# Minibinder mutations against a bacterial DUF4325 domain-containing protein

The target is a bacterial DUF4325 domain-containing protein.

Target sequence: MIMIKVNDHVNQCYSNSDGDVIRVLIADHLGKGQKVSVSFDKIDSISASFVNSAFIDLLEMYTFDTIRQLLGFADSSKSINNLIKKRFSFEVNERSYKKSPKGMMLQPN

Starting binder: MSPREKFLVRLLRKIAKEQGLSEAQIEEALEGFFSFIEDEGLLDDDYTVKQWEELIHIFLMFYQN

Backbone model:
Amino acid sequence: MIMIKVNDHVNQCYSNSDGDVIRVLIADHLGKGQKVSVSFDKIDSISASFVNSAFIDLLEMYTFDTIRQLLGFADSSKSINNLIKKRFSFEVNERSYKKSPKGMMLQPN
Amino acid sequence: MSPREKFLVRLLRKIAKEQGLSEAQIEEALEGFFSFIEDEGLLDDDYTVKQWEELIHIFLMFYQN
Repeated sequence: MIMIKVNDHVNQCYSNSDGDVIRVLIADHLGKGQKVSVSFDKIDSISASFVNSAFIDLLEMYTFDTIRQLLGFADSSKSINNLIKKRFSFEVNERSYKKSPKGMMLQPN
Repeated sequence: MSPREKFLVRLLRKIAKEQGLSEAQIEEALEGFFSFIEDEGLLDDDYTVKQWEELIHIFLMFYQN
């Protein structure tokens, strides 16, 4: 289990740039098949922009099955957890309608 | 309880048992899950079985970790 303390890497959880820092760290470990726990110790609040870039954008690289098996959260408030749950719920269901296999028939240029 | 709600109860129990939750944990998860989907207004959605499974898995991420 790898622990990533968000406050060790960013001062605030407001912008897409803040989330990008965390996403890169998570993605590196997920690519190695390693379990990751993201700690919100010393973090009072997070934005939807941060959640999107840090966690939701992992779906561009990994399936939800991989993310749910390897990614966890620690030291997070109920408010933080609910925001993350809501964003994943919306995105996973939207991606089910819009997701297509990456393949040869998409835009032959 | 509606047929959809009965279906979701059975589906959540199946998935939670597969993940090793105790009966006490399953009862707690059921209460939390239905509160969550009511708050989000999801009961009337026409999700497929796979979409309901994914929603349950999202919810259970926070019950075991």

Every structure and every change in binding here comes from prediction, not from experiment.

## 1. H57F

Problem: What does H57F do to the starting binder, the first incumbent?

Solution: The prediction is about level, so H57 stays. Phenylalanine in binder helix 3 still rests against target F64 and R68 but gives up histidine's hydrogen bond to R68, which appears dispensable.

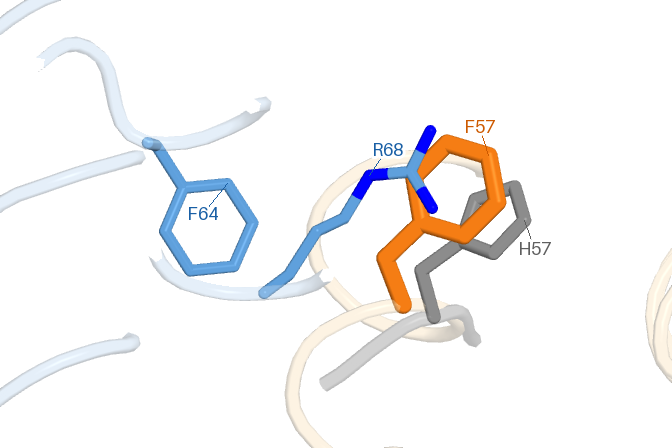
H57F beside target F64 and R68, with the old side chain gray, the new one orange and target residues blue. In every panel, a dashed line is a polar contact in that particular model; the text follows the consensus of the predictions, so the two can differ.

## 2. D45K

Problem: How does reversing a loop charge with D45K fare?

Solution: It is computed to be favorable and becomes the incumbent. Aspartate has no lasting target contact, whereas lysine forms a salt bridge with target E94. That pairing probably outweighs the hydrogen bonds lost elsewhere, to target N93 and S96.

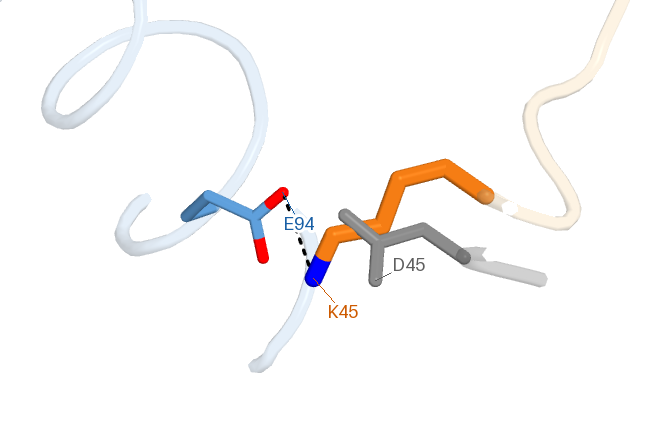
D45K with target E94.

## 3. Y47H

Problem: What follows from Y47H, in the same loop?

Solution: Predicted binding hardly moves, and Y47 remains. Tyrosine lies against target N93 and E94 and hydrogen-bonds to E94, while histidine only grazes N93. New contacts elsewhere, including a salt bridge from binder K50 to target D65, may compensate.

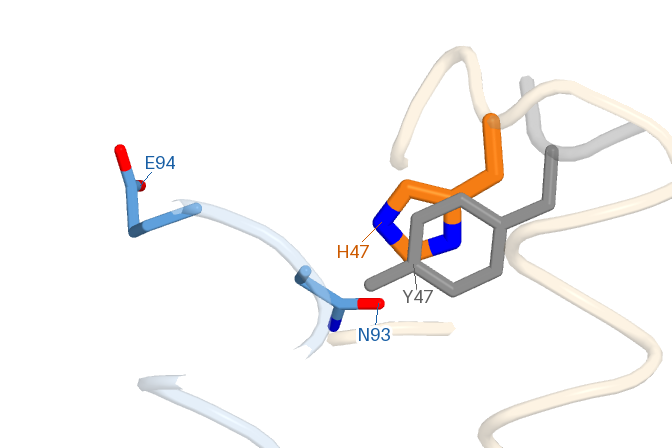
Y47H with target N93 and E94.

## 4. I58F

Problem: How does helix 3 respond to I58F?

Solution: The mutant comes out behind in the prediction and is dropped. Isoleucine nestles among target F64, K85, F88, S89 and V92. A rigid ring may be too bulky there, though the mutant cannot be placed reliably enough to tell.

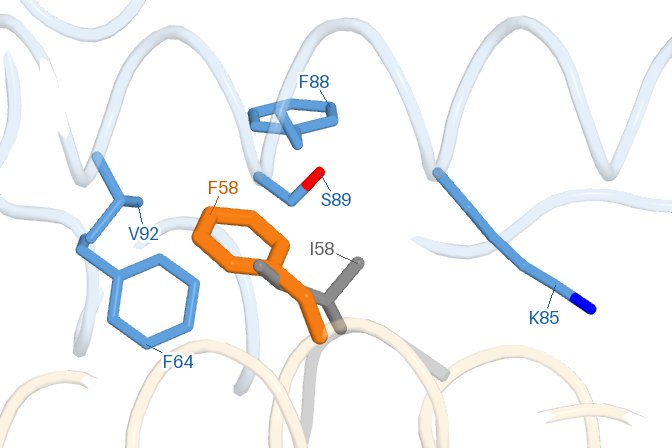
I58F with target F64, K85, F88, S89 and V92.

## 5. F36Y

Problem: What does adding a hydroxyl in helix 2 with F36Y do?

Solution: The computed result is a near tie, leaving F36 in place. Phenylalanine leans on target K85, and tyrosine merely brushes target K86. The contacts do not explain why this costs so little.

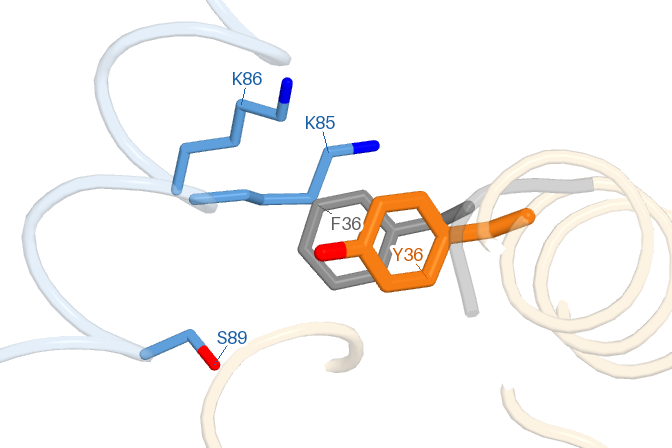
F36Y with target K85, K86 and S89.

## 6. Q51Y

Problem: How does Q51Y, in helix 3, compare?

Solution: It is computed to be unfavorable, so Q51 stays. The incumbent has a backbone hydrogen bond from this position to target N93. The mutant's binding geometry is uncertain, which leaves the cause open.

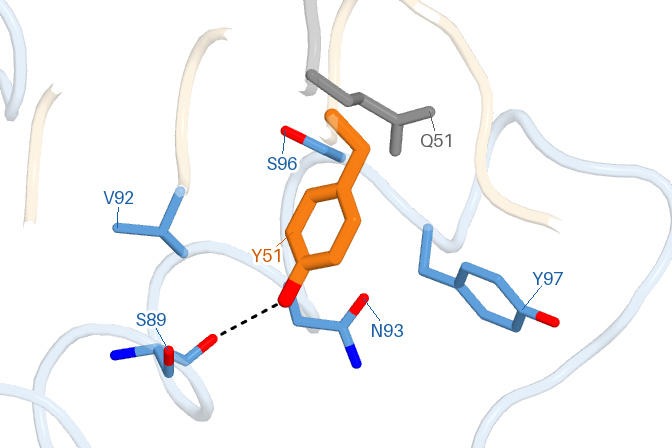
Q51Y with target V92, N93, S96 and Y97.

## 7. F62H/N65T

Problem: What happens with F62H/N65T, near the binder's C-terminus?

Solution: The pair falls behind in the prediction and is set aside, with no dependable placement. Binder F62 sits against target F73, N81, I84 and K85, while binder N65 only skims target S37 and G72. Lost hydrophobic packing is plausible, but neither mutation is tested alone.

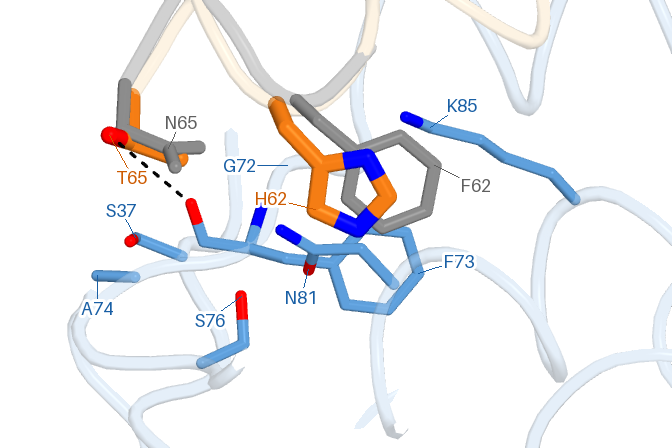
F62H/N65T with target S37, G72, F73, N81 and K85.

## 8. H57E

Problem: What is the effect of introducing an acid with H57E?

Solution: The computed effect is unfavorable, and H57 is retained. Histidine lies along target R68 and hydrogen-bonds to it. Glutamate yields no trustworthy model of the complex, but since phenylalanine is tolerated, a ring may matter more here than a complementary charge.

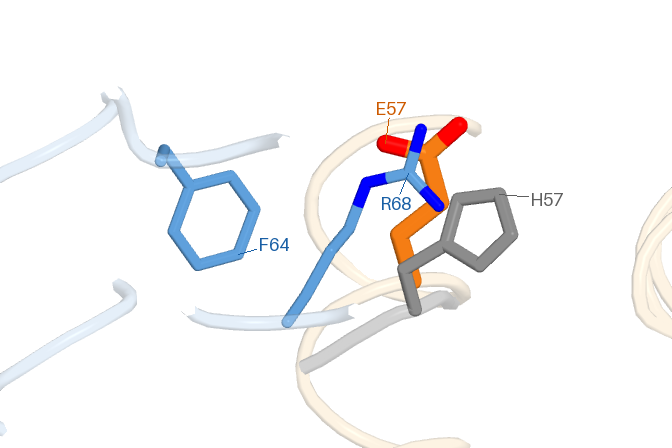
H57E with target F64 and R68.

## 9. S35E/E54N

Problem: How does S35E/E54N, spanning helices 2 and 3, fare?

Solution: It comes out far ahead in the prediction and takes over as incumbent. Where serine has no stable partner, E35 forms a salt bridge with target K78. Binder N54 keeps the packing against target F64 and V92, adds a hydrogen bond to target N93 and removes a negative charge near target D65. Added attraction and relieved repulsion may both contribute, but their shares cannot be separated.

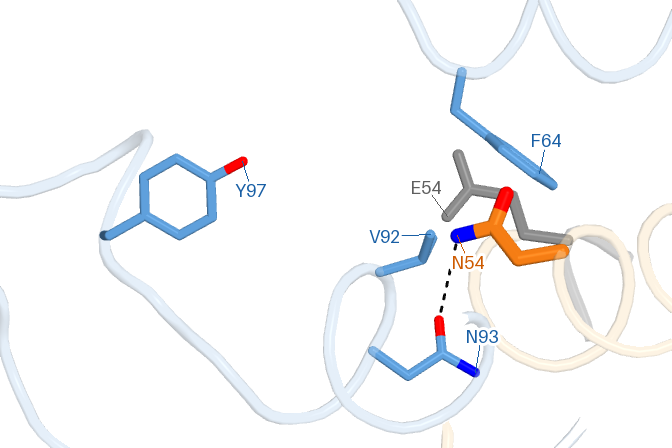
E54N with target F64, V92 and N93.

## 10. P3E/Q64H

Problem: What does P3E/Q64H, at opposite ends of the binder, change?

Solution: Predicted binding is much the same, so neither is kept. Position 3 in helix 1 holds no target contact either way. In the terminal loop, H64 trades faint contact with target L71 and G72 for packing against target A74 and a hydrogen bond to the target F73 backbone, without evident benefit.

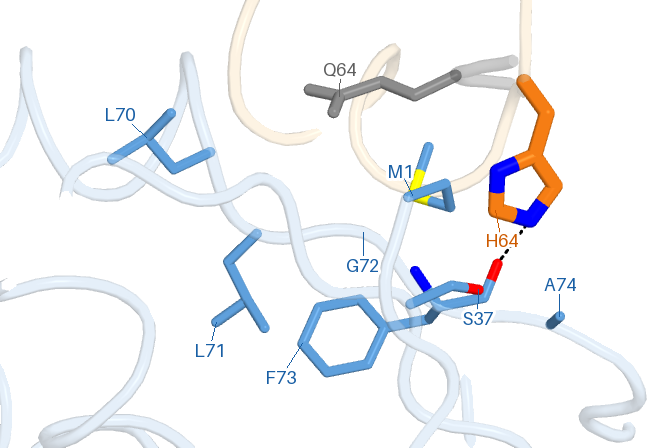
Q64H with target L71, G72, F73 and A74.

## 11. F36L

Problem: How does swapping aromatic for aliphatic with F36L turn out?

Solution: It is computed to be strongly unfavorable and is discarded. Phenylalanine covers target K85 and K86, whereas leucine scarcely reaches K85, and binder L55 loses target S89. A broad ring probably suits the lysines' hydrocarbon stems, consistent with tyrosine being tolerated.

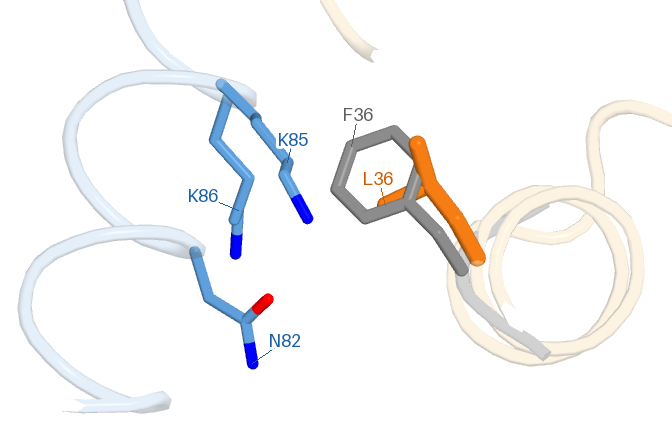
F36L with target N82, K85 and K86.

## 12. Q51T

Problem: What comes of the shorter side chain in Q51T?

Solution: The prediction puts it far behind, and Q51 stays. Threonine still touches target N93 but loses the hydrogen bonding to it. The neighboring binder loop also loosens, as K45 and Y47 lose their polar links to target E94. Threonine's branching close to the backbone may disturb this part of the helix.

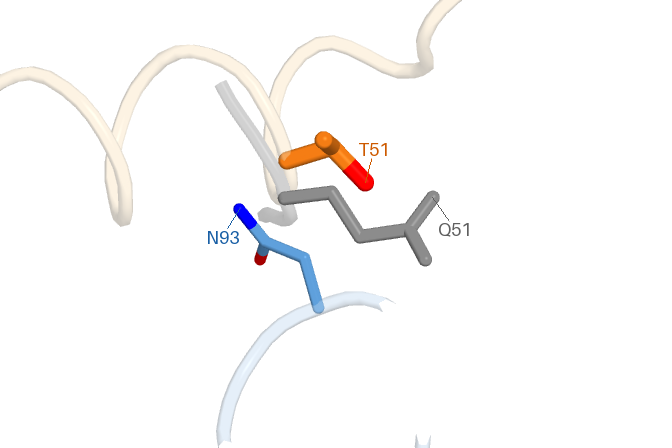
Q51T with target N93.

## 13. M61G

Problem: What does M61G do in helix 3?

Solution: The computed change is strongly unfavorable, so M61 remains. Methionine fits against target R68, L71 and F73, with a backbone-to-backbone hydrogen bond to F73. Glycine keeps none of this, and the binder shifts on the target. Lost packing and a more flexible helix are both likely causes.

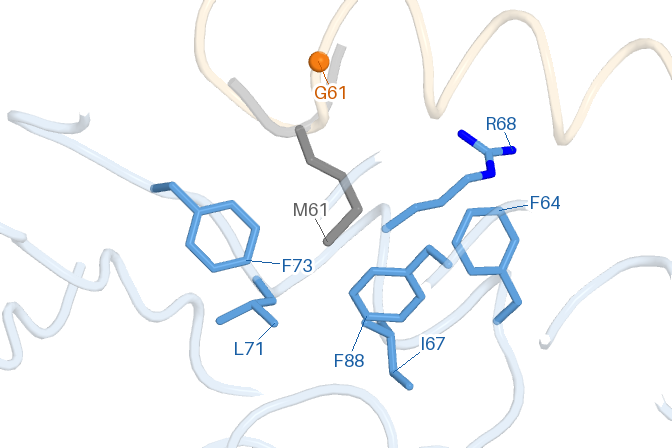
M61G with target R68, L71 and F73.

## 14. Q64M

Problem: How does Q64M, in the terminal loop, compare?

Solution: This mutant comes out ahead in the prediction and is the new incumbent. Glutamine only brushes target L71 and G72, while methionine settles against target M1, L70, L71 and G72. A flexible nonpolar chain seems to suit this largely hydrophobic patch better than glutamine or histidine.

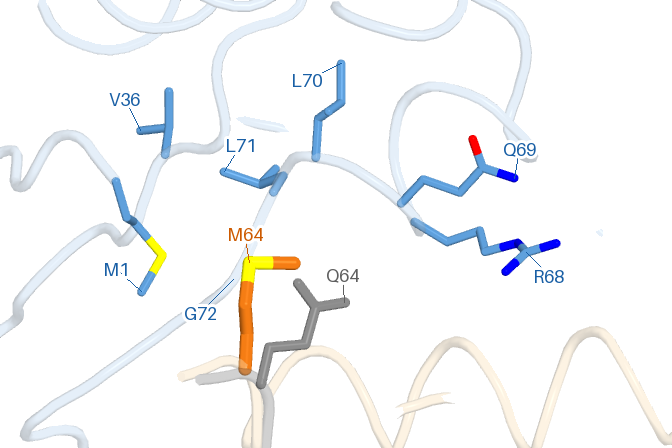
Q64M with target M1, L70, L71 and G72.

## 15. F59E

Problem: What happens when F59E replaces a ring with an acid in helix 3?

Solution: The mutation is computed to be favorable and joins the incumbent. Phenylalanine rests on target K85, and glutamate forms a salt bridge with it instead. With binder F36, I58 and F62 already against that lysine, matching its charge probably adds more than another ring does.

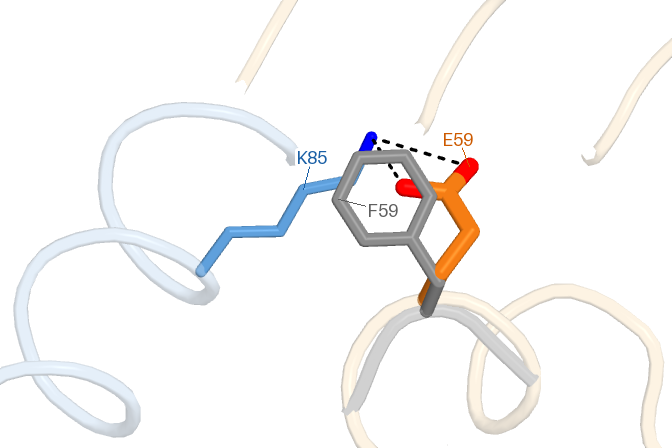
F59E with target K85.

## 16. Q51R

Problem: What does a positive charge from Q51R do?

Solution: It runs about even in the prediction and is not adopted. Arginine preserves glutamine's packing and hydrogen bonding with target N93, although binder Y47 no longer lies against that residue. A long, flexible chain may be what lets it stand in.

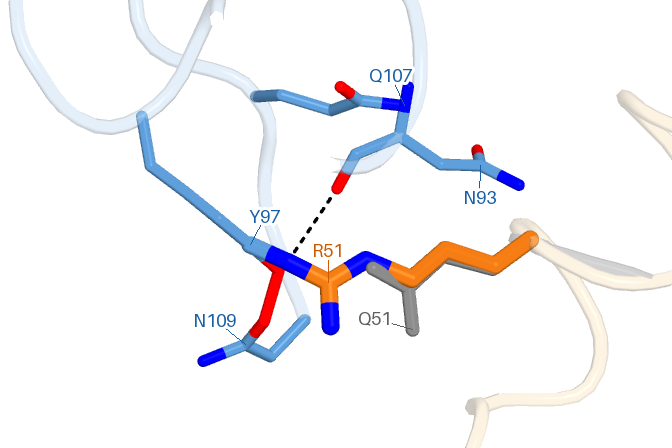
Q51R with target N93 and Y97.

## 17. F36Y

Problem: How does F36Y fare on the present incumbent?

Solution: Again the computed effect is roughly neutral, and F36 stays. Both rings lie against target K85 and K86. Tyrosine replaces packing against target S89 with hydrogen bonds to S89 and the K86 backbone, which perhaps only repay the cost of taking its hydroxyl out of water.

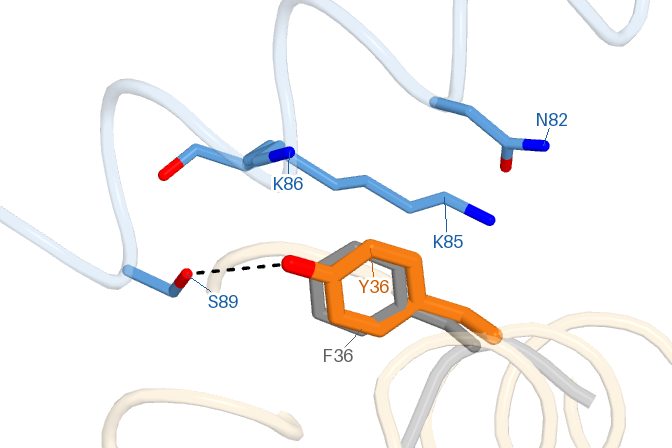
F36Y with target N82, K85, K86 and S89.

## 18. K50R/Q51M

Problem: What results from K50R/Q51M in helix 3?

Solution: Predicted binding is essentially unchanged, so the incumbent stands. Arginine keeps lysine's salt bridge with target D65. Methionine loses glutamine's side-chain hydrogen bond to target N93, but keeps its own backbone bond and packing there and also reaches target Y97. These exchanges may cancel.

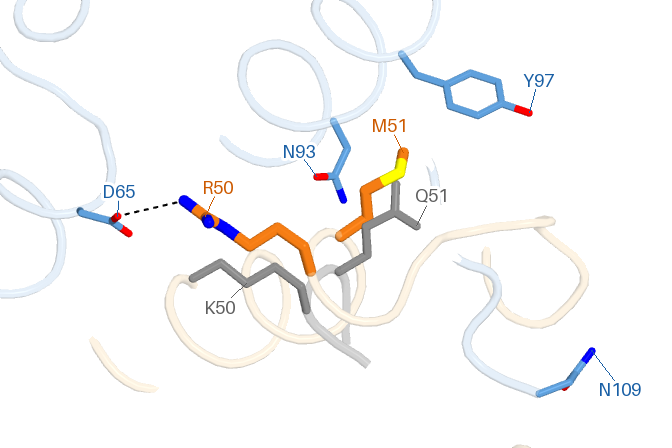
K50R/Q51M with target D65, N93 and Y97.

## The best design and what the target favors

The best design carries S35E/D45K/E54N/F59E/Q64M and comes out far ahead of the start in the prediction, with a confidently modelled interface.

Final binder: MSPREKFLVRLLRKIAKEQGLSEAQIEEALEGFFEFIEDEGLLDKDYTVKQWENLIHIELMFYMN

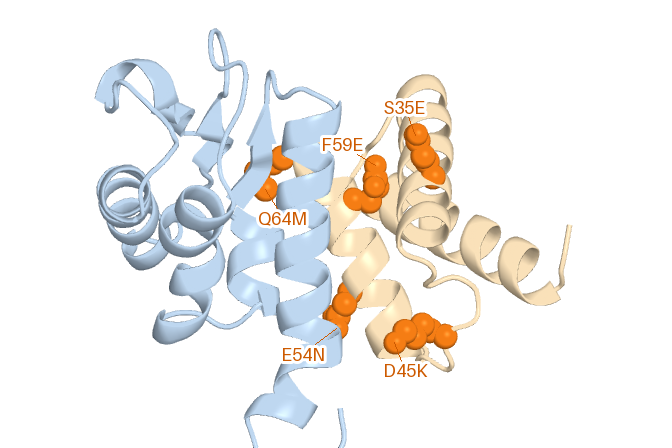
The final complex, with the target pale blue, the binder pale orange and side chains that differ from the start as orange spheres.

The predictions favor a nonpolar core on binder helix 3, with I58 against target F64 and F88, and M61 and F62 around target F73. Methionine at binder position 64 extends it toward target L70 and L71. Rings are preferred at binder position 36, over target K85 and K86, and at 57, beside target R68.

Around this core, they favor complementary charges: binder E35, K45, K50 and E59 facing target K78, E94, D65 and K85, respectively. Near target N93, they favor a long, flexible side chain at binder position 51 and a neutral asparagine at 54, the latter tested only alongside S35E.

They disfavor leucine at binder position 36, threonine or tyrosine at 51, glutamate at 57, phenylalanine at 58, glycine at 61 and the F62H/N65T pair. Extra hydrogen bonds at 36 or 64 bring no clear predicted gain.